Client: The target is peptide-methionine (S)-S-oxide reductase from Bacillaceae, and the chain here may be only one domain of it.
Target: MERAVFGASEFFSQKAFITCLRGIEYVQIGHLKGANVNIVEIWFNPWKISYKDLVELFFDLHDPTFREGQQFKNHSFIFFSNVNQLKVAKQKKNELKLIFKHEIITEITPVWEHFSSLEEIKLIL
Starting binder, a minibinder: MSRRMSREEFRELKEFVIERFGPDSEAAQILLAQLGEQPAEPADELIRRVGRAFIRWMRRRLREAAR

Backbone model:
């Protein structure tokens, strides 16, 4: 069992769909108040669905080039739990840069110790 | 406890954090303080320490923006 953590407003609208995918154990939702973005924690079986598949789904379910006006607030996050996740996320973002007309704004950043309880993310921030 | 981070994994994380946050950032300094090519602490604990540095940075920015 492995976890993946993402942030994107449109991604949360797909919670019911994601929960029904083969290999998804459960989905937990939180909110990152400073970035005004929803955070999703996905627990998955890597033998049934890969982290790469989840990253592809993440990018498919929202616009990773969307900027709100001229603000620099990111609306797209990947929070990596291990270095393999970092490598996969970086590789996919680089691939998409070759396809999209606009900048891929997705922020890739490490998780912290409270990702089993996303309610604490809202309280901390 | 999880396993130790491999030398290759540590190099990748360090390069990423330095590029993203700069060599003088708290996150980068956590990694640069590790002696040798392989950190002794468990990989998941090291990543969480770097993540806490990110959260402190974000909280500071949010407070400055809120005025």
């Amino acid at each position: 069992m492995e976890r993946a953590v993402f942030g994107a407003s449109e991604f949360f609208s797909q919670k019911a769909f994601i929960t029904c995918l083969r290999g998804i154990e459960y989905v937990q939702i939180g909110h990152l108040k400073g970035a005004n973005v929803n955070i999703v924690e996905i627990w998955f079986n890597p033998w049934k669905i890969s982290y790469k598949d989840l990253v592809e789904l993440f990018f498919d379910l929202h616009d990773p080039t969307f900027r709100e006006g001229q603000q620099f607030k990111n609306h797209s996050f990947i929070f990596f739990s291990n270095v393999n996740q970092l490598k996969v996320a970086k590789q996919k973002k680089n691939e998409l840069k070759l396809i999209f007309k606009h900048e891929i704004i997705t922020e890739i950043t490490p998780v912290w110790e409270h990702f089993s309880s996303l309610e604490e993310i809202k309280l901390i921030l | 406890m999880s396993r130790r981070m491999s030398r290759e994994e540590f190099r990748e994380l360090k390069e990423f954090v330095i590029e993203r946050f700069g060599p003088d950032s708290e996150a980068a300094q956590i990694l640069l303080a590790q002696l040798g090519e392989q950190p002794a602490e468990p990989a998941d604990e090291l990543i969480r320490r770097v993540g806490r540095a990110f959260i402190r940075w974000m909280r500071r920015r949010l407070r400055e923006a809120a005025r």

Consultant: Nothing here has been measured at the bench: the structures are computed, and so is every effect on binding.

Client: The first design combines F16->H, G51->L and L62->M. F16, on the binder's helix 1, packs against the target's F80, L86, K90 and I108. On helix 3, G51 only grazes the target's P110, V111 and W112, and L62 has no steady contact. Would you expect these substitutions to help the binder engage the target?

Consultant: No, they should hinder engagement severely. The model can't place this design reliably, so there are no new contacts to read. Histidine is more polar than phenylalanine and probably suits that oily pocket less, but the three changes can't be separated.

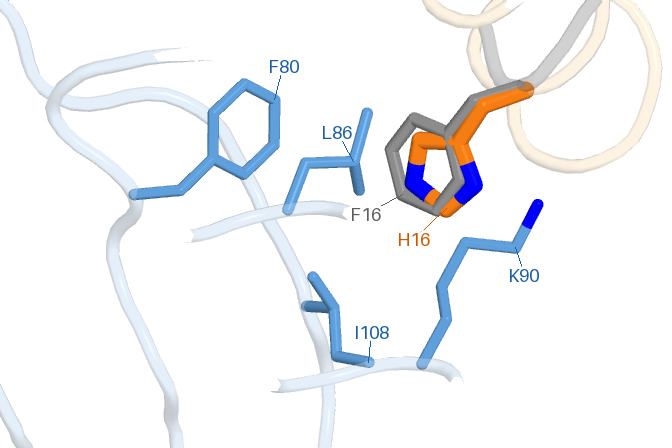
Close-up of F16->H laid onto the earlier design's pose, with the old side chain gray, the new one orange and the target's F80, L86, K90 and I108 blue. Each close-up shows one of several predicted models, with close polar atoms joined by dashes; only those that persist from model to model count as bonds in the text.

Client: Back to the starting binder, then, with E12->R alone. E12 is on helix 1 and packs on the target's K87. Does this give the target a stronger partner than the current lead?

Consultant: No, a weaker one is predicted. R12 still lies against the target's V83 and K87, but it now sets positive charge beside positive charge, which probably repels. The pose shifts, and a new salt bridge from the binder's R59 to the target's E120 doesn't make up the difference.

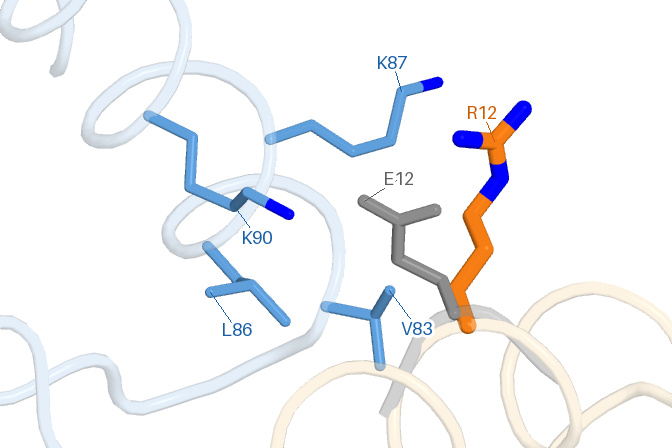
Close-up of E12->R beside the target's V83, L86, K87 and K90.

Client: Next, F16->M with R48->A and R59->K. F16 has the contacts I described, while on helix 3 R48 packs on the target's W112 and E113, and R59 on its I124. Does the set leave binding intact?

Consultant: No, it is predicted to impair binding badly, and again no trustworthy pose emerges. Methionine is oily but not aromatic, so it may fill the F16 site less well. Losing R48's positive charge near E113 could matter too.

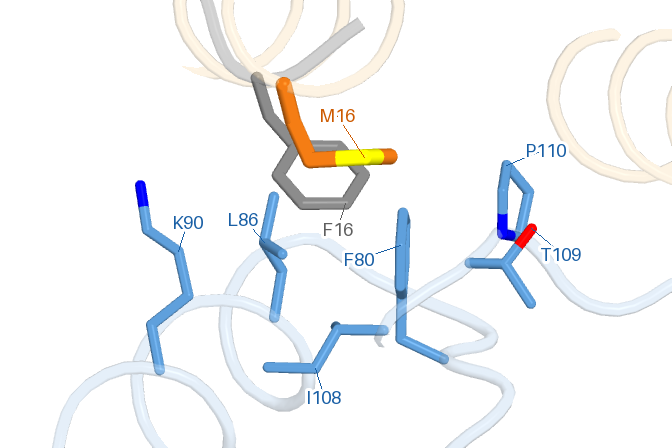
Close-up of F16->M, with the target's F80, L86, K90, I108, T109 and P110 drawn.

Client: Now three changes on helix 1: E8->K, E9->T and E12->F. E8 just brushes the target's K87, E9 packs on V83 and E12 on K87. Should they help the binder engage the target?

Consultant: No, the model expects them to hinder it strongly, with no dependable placement. Together they strip negative charge from a face that meets target lysines, a plausible cause, though no single substitution can be blamed.

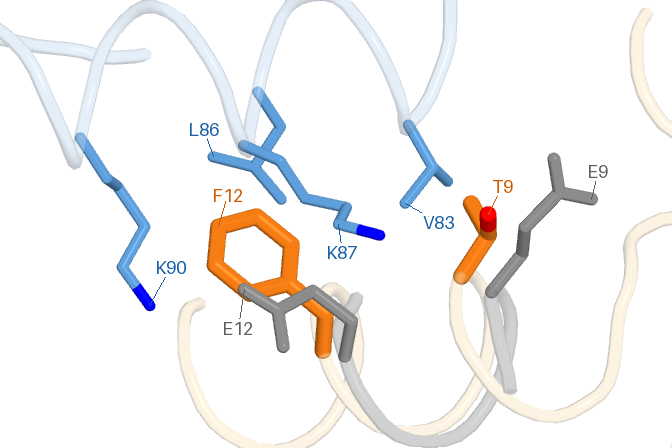
Close-up of E12->F and E9->T laid onto the earlier design's pose, near the target's V83, L86, K87 and K90.

Client: Then F16->V, V50->Y and R52->N. F16 is still in its pocket of F80, L86, K90 and I108. On helix 3, V50 packs on the target's P110, and R52 forms a salt bridge with its E113. Is this a stronger partner than the current lead?

Consultant: No, a much weaker one by prediction, and its contacts can't be read. Valine is far smaller than phenylalanine, and asparagine has no charge to offer E113. Either loss could contribute.

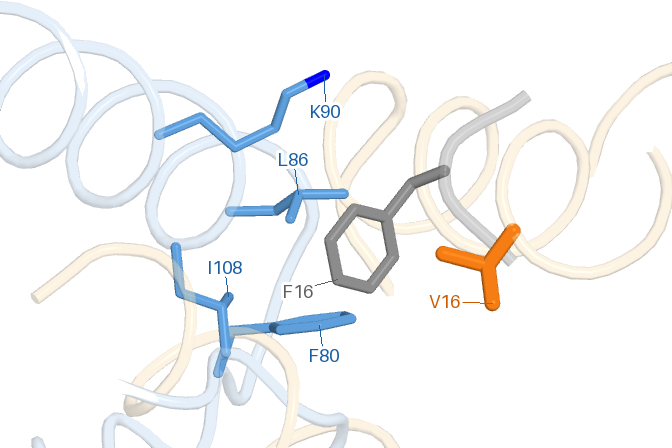
Close-up of F16->V laid onto the earlier design's pose, with the target's F80, L86, K90 and I108.

Client: What about E12->K, R52->Q and M58->L? E12 packs on the target's K87, R52 pairs with its E113, and M58, on helix 3, has no steady contact. Does binding stay intact?

Consultant: No, the predicted damage is large, and the pose is unreliable. Two charges that suit their neighbours disappear at once: K12 would face target lysines, and Q52 can't form a salt bridge with E113. How the harm divides is unknown.

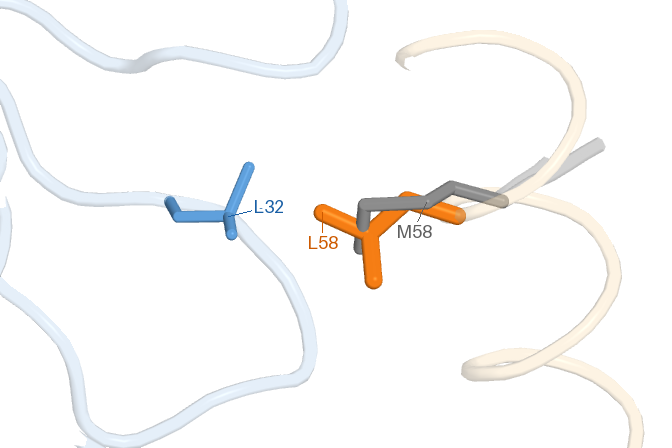
Close-up of M58->L, with the target's L32 drawn.

Client: Still from the starting binder, take I55->R alone. I55 is on helix 3 and packs on the target's W112. Would you expect it to help engagement?

Consultant: Yes, it should help, so R55 is carried into the current lead. R55 keeps W112, adds L118 and forms a salt bridge with the target's E120, so the gain probably owes something to that charge pairing. The pose also shifts: M58 now reaches W112, R61 pairs with E107, and L62 packs on L32.

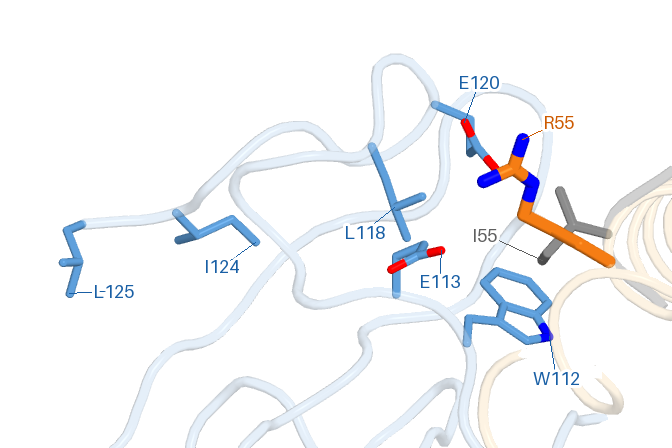
Close-up of I55->R among the target's W112, E113, L118, E120, I124 and L125.

Client: On that lead, F16->L with A65->G. F16 still packs on the target's F80, L86, K90 and I108, and A65, late in helix 3, just touches H75. Does the target gain a stronger partner?

Consultant: No, a far weaker one is predicted, without a usable pose. Leucine is oily but lacks the aromatic ring, which may be what the site misses. A65->G came along, so the case isn't clean.

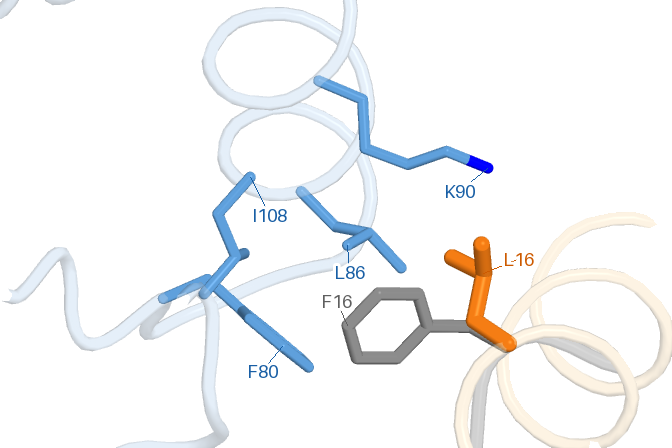
Close-up of F16->L laid onto the earlier design's pose, with the target's F80, L86, K90 and I108.

Client: Now F21->Y and M58->I. F21, on helix 1, has no steady contact, while M58 packs on the target's F77, F79 and W112. Does this leave binding intact?

Consultant: No, it is expected to impair binding. The binder settles in a different pose, where Y21 hydrogen-bonds to the target's E10 and packs on F11, and I58 packs on D63 and F100. The aromatic cluster M58 had been using is given up, a likely cost, though either substitution could have moved the binder.

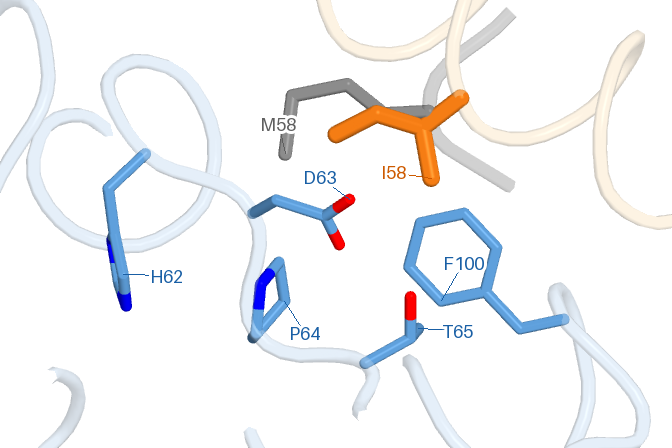
Close-up of M58->I, the old binder laid onto the new pose, with the target's H62, D63, P64, T65 and F100.

Client: Next, R20->K, I47->H and R55->G. R20, on helix 1, forms a salt bridge with the target's E107. On helix 3, I47 packs on F80, S81, N82 and P110, and R55 holds W112, L118 and E120. Should this help?

Consultant: No, it should hinder engagement greatly, and the model offers no reliable pose. Glycine removes R55's side chain altogether, so its contacts and charge go with it. That is a likely factor, but not an isolated one.

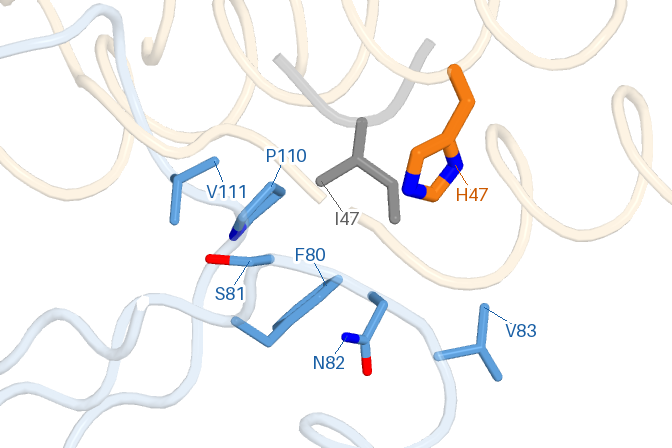
Close-up of I47->H laid onto the earlier design's pose, with the target's F80, S81, N82, V83, P110 and V111.

Client: And I47->A with R55->S? Both residues have the contacts I just gave. Is the result a stronger partner than the current lead?

Consultant: No, the prediction is a much weaker one, again with no dependable contacts. Both new side chains are small, and serine has no charge for E120. Lost reach at the two positions is a reasonable guess.

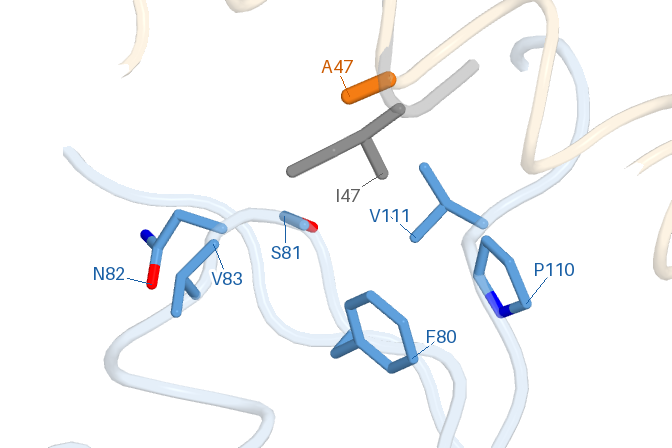
Close-up of I47->A laid onto the earlier design's pose, with the target's F80, S81, N82, V83, P110 and V111.

Client: Then L62->E alone. In this lead, L62 on helix 3 packs on the target's L32, V37, H75 and F77. Does binding survive?

Consultant: Yes, essentially untouched by prediction, so the lead stays as it is. E62 packs on the target's F72 instead, while I47 loses F80 and R61 loses its salt bridge with E107. These contacts don't explain why so little changes overall.

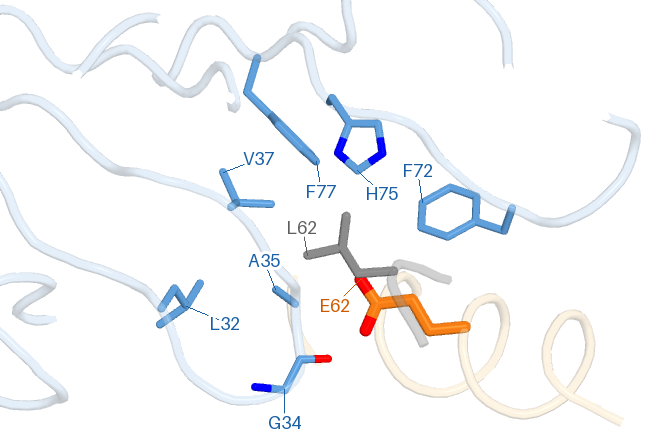
Close-up of L62->E, with the target's L32, G34, A35, V37, F72, H75 and F77.

Client: Take L62->E again, now joined by M58->F. M58 packs on the target's F77, F79 and W112, and L62 is as before. Would you expect the pair to help?

Consultant: Yes, it should help, and F58 and E62 both enter the lead. F58 packs on the target's H75, F77 and W112, and E62 forms a salt bridge with K73. Since L62->E alone is predicted neutral, the gain points to F58, at least alongside E62. An aromatic side chain plausibly suits aromatic neighbours.

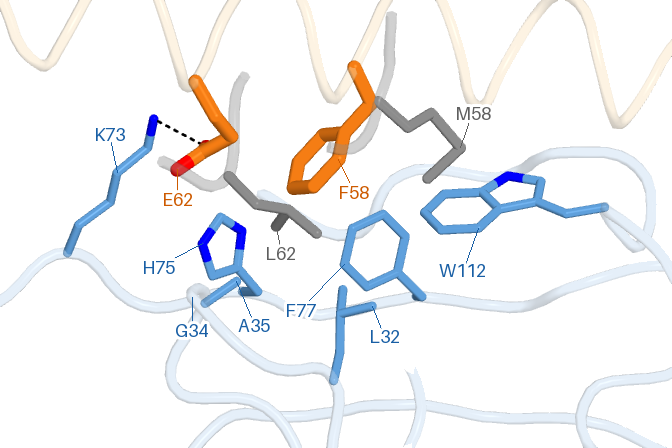
Close-up of M58->F and L62->E, with the target's L32, G34, A35, K73, H75, F77 and W112.

Client: On the new lead, R20->Q and I47->L. R20 pairs with the target's E107, and I47 packs on S81, N82 and P110. Does that make a stronger partner?

Consultant: No, a far weaker one is predicted. Q20 has no steady contact, as it carries no charge to pair with E107. The pose shifts, L47 lands on the target's F17 and L21, and the binder's F16 loses F80 and K90. Which substitution drives this is unclear.

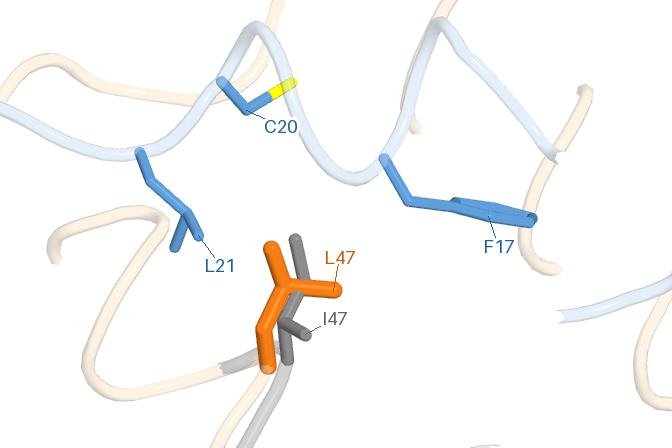
Close-up of I47->L, the old binder laid onto the new pose, with the target's F17, C20 and L21.

Client: Then I47->L by itself, from the same lead and the same S81, N82 and P110 contacts. Does it leave binding intact?

Consultant: No, it is predicted to impair binding heavily even alone, and no reliable pose remains. Leucine is just as oily and about the same size, so simple chemistry doesn't account for so large a drop.

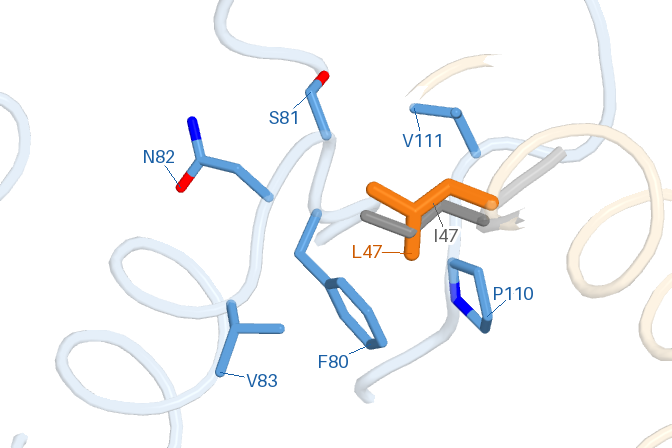
Close-up of I47->L laid onto the earlier design's pose, with the target's F80, S81, N82, V83, P110 and V111.

Client: Now P23->E, R55->K and W57->D. P23, in a loop, and W57, on helix 3, have no steady contact. R55 packs on the target's W112 and L118 and pairs with E120. Should the three help?

Consultant: Yes, they should improve engagement, and all three join the lead. The contacts don't show why: K55 keeps only W112, E23 and D57 still touch nothing steadily, and I47 and V50 both lose P110. The credit can't be assigned.

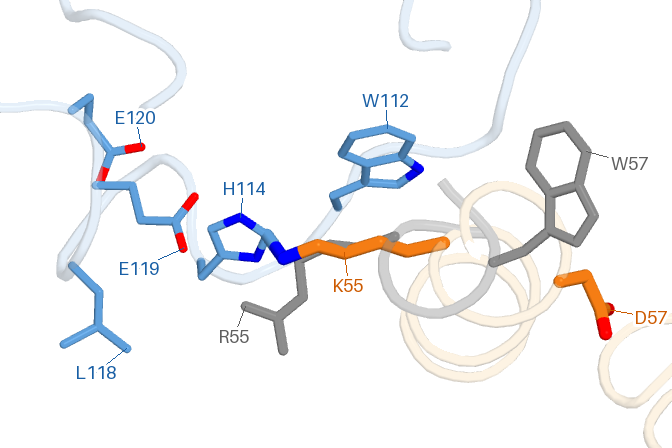
Close-up of R55->K and W57->D, with the target's W112, H114, L118, E119 and E120.

Client: Return to I47->L, this time on the updated lead, where I47 packs on the target's S81 and N82. Is it a stronger partner now?

Consultant: No, an equivalent one by prediction, so I47 stays. L47 only skims F80, S81, N82 and P110. The same substitution was predicted to be very harmful in the previous lead, so its effect depends on the surrounding design, in a way the contacts don't explain.

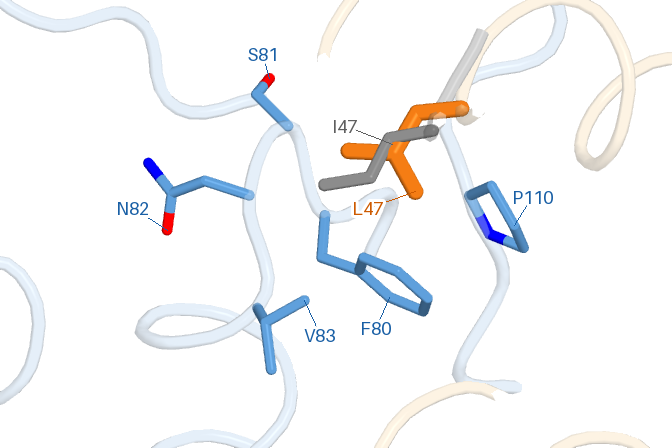
Close-up of I47->L, with the target's F80, S81, N82, V83 and P110.

Client: What of I47->Q, K55->E and F58->V together? I47 packs on the target's S81 and N82, K55 on W112, and F58 on F77, E107 and W112. Is binding left intact?

Consultant: No, a large loss is predicted, with no readable pose. Valine is smaller than phenylalanine and not aromatic, and K55->E reverses a charge near acidic target residues. Both are plausible causes, but neither is isolated.

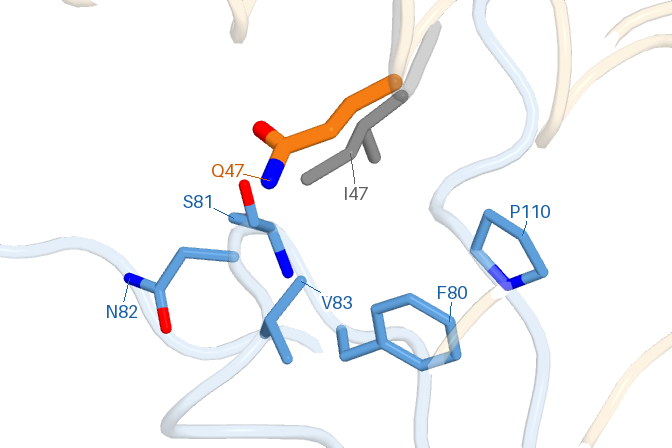
Close-up of I47->Q laid onto the earlier design's pose, with the target's F80, S81, N82, V83 and P110.

Client: And R3->K, in the loop near the start of the binder, where R3 has no steady contact? Would it help engagement?

Consultant: No, engagement is predicted to be unaffected, so R3 remains. K3 touches nothing steadily either, and the positive charge is kept, so little change is unsurprising.

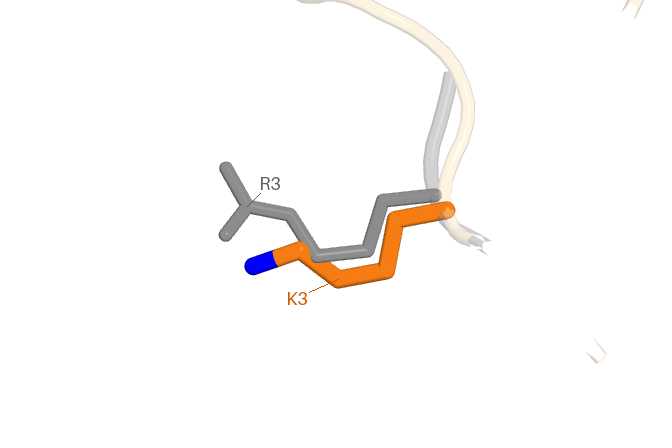
Close-up of R3->K, with no target residue close enough to be drawn.

Client: Which design leads overall, and what does it carry?

Consultant: The lead with P23->E, I55->K, W57->D, M58->F and L62->E relative to the start. It is predicted to be a far stronger partner than the starting binder, and its modelled interface is confident.
Best design: MSRRMSREEFRELKEFVIERFGEDSEAAQILLAQLGEQPAEPADELIRRVGRAFKRDFRRREREAAR

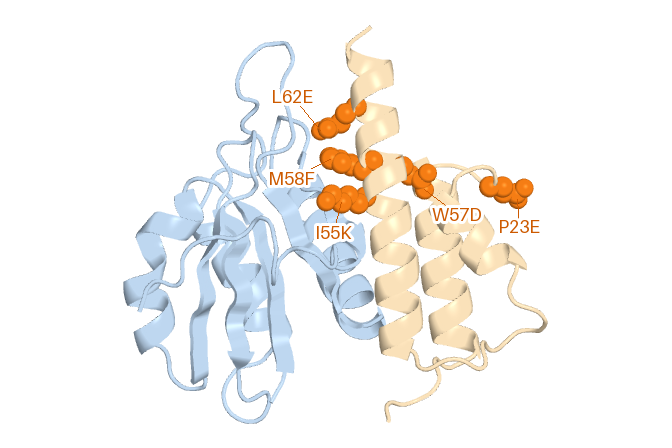
The whole final complex, target pale blue and binder pale orange, with the side chains that differ from the start as orange spheres.

Client: So what does this target want from a binder?

Consultant: The predictions favor a large aromatic at position 16, against the target's F80, L86, K90 and I108. Histidine, methionine, valine and leucine all accompany large predicted losses, though never alone. At 12 they favor negative charge facing K87 and K90: arginine alone is predicted to weaken binding, and lysine and phenylalanine appear only in failing sets.

On helix 3, they favor a long, positively charged side chain at 55, beside W112. Arginine helps alone and lysine sits in an improved set, whereas glycine, serine and glutamate appear only in sets that lose badly. At 58 they favor phenylalanine near F77 and W112, with smaller, non-aromatic side chains best avoided. Position 62 tolerates glutamate.

Keeping R20 near E107 and R52 near E113 looks prudent, but their replacements were never tested alone. Isoleucine is the safer choice at 47, since leucine's predicted effect runs from neutral to very harmful depending on the rest of the design. Above all, avoid placing positive charge against the target's lysines or trimming the side chain at 16.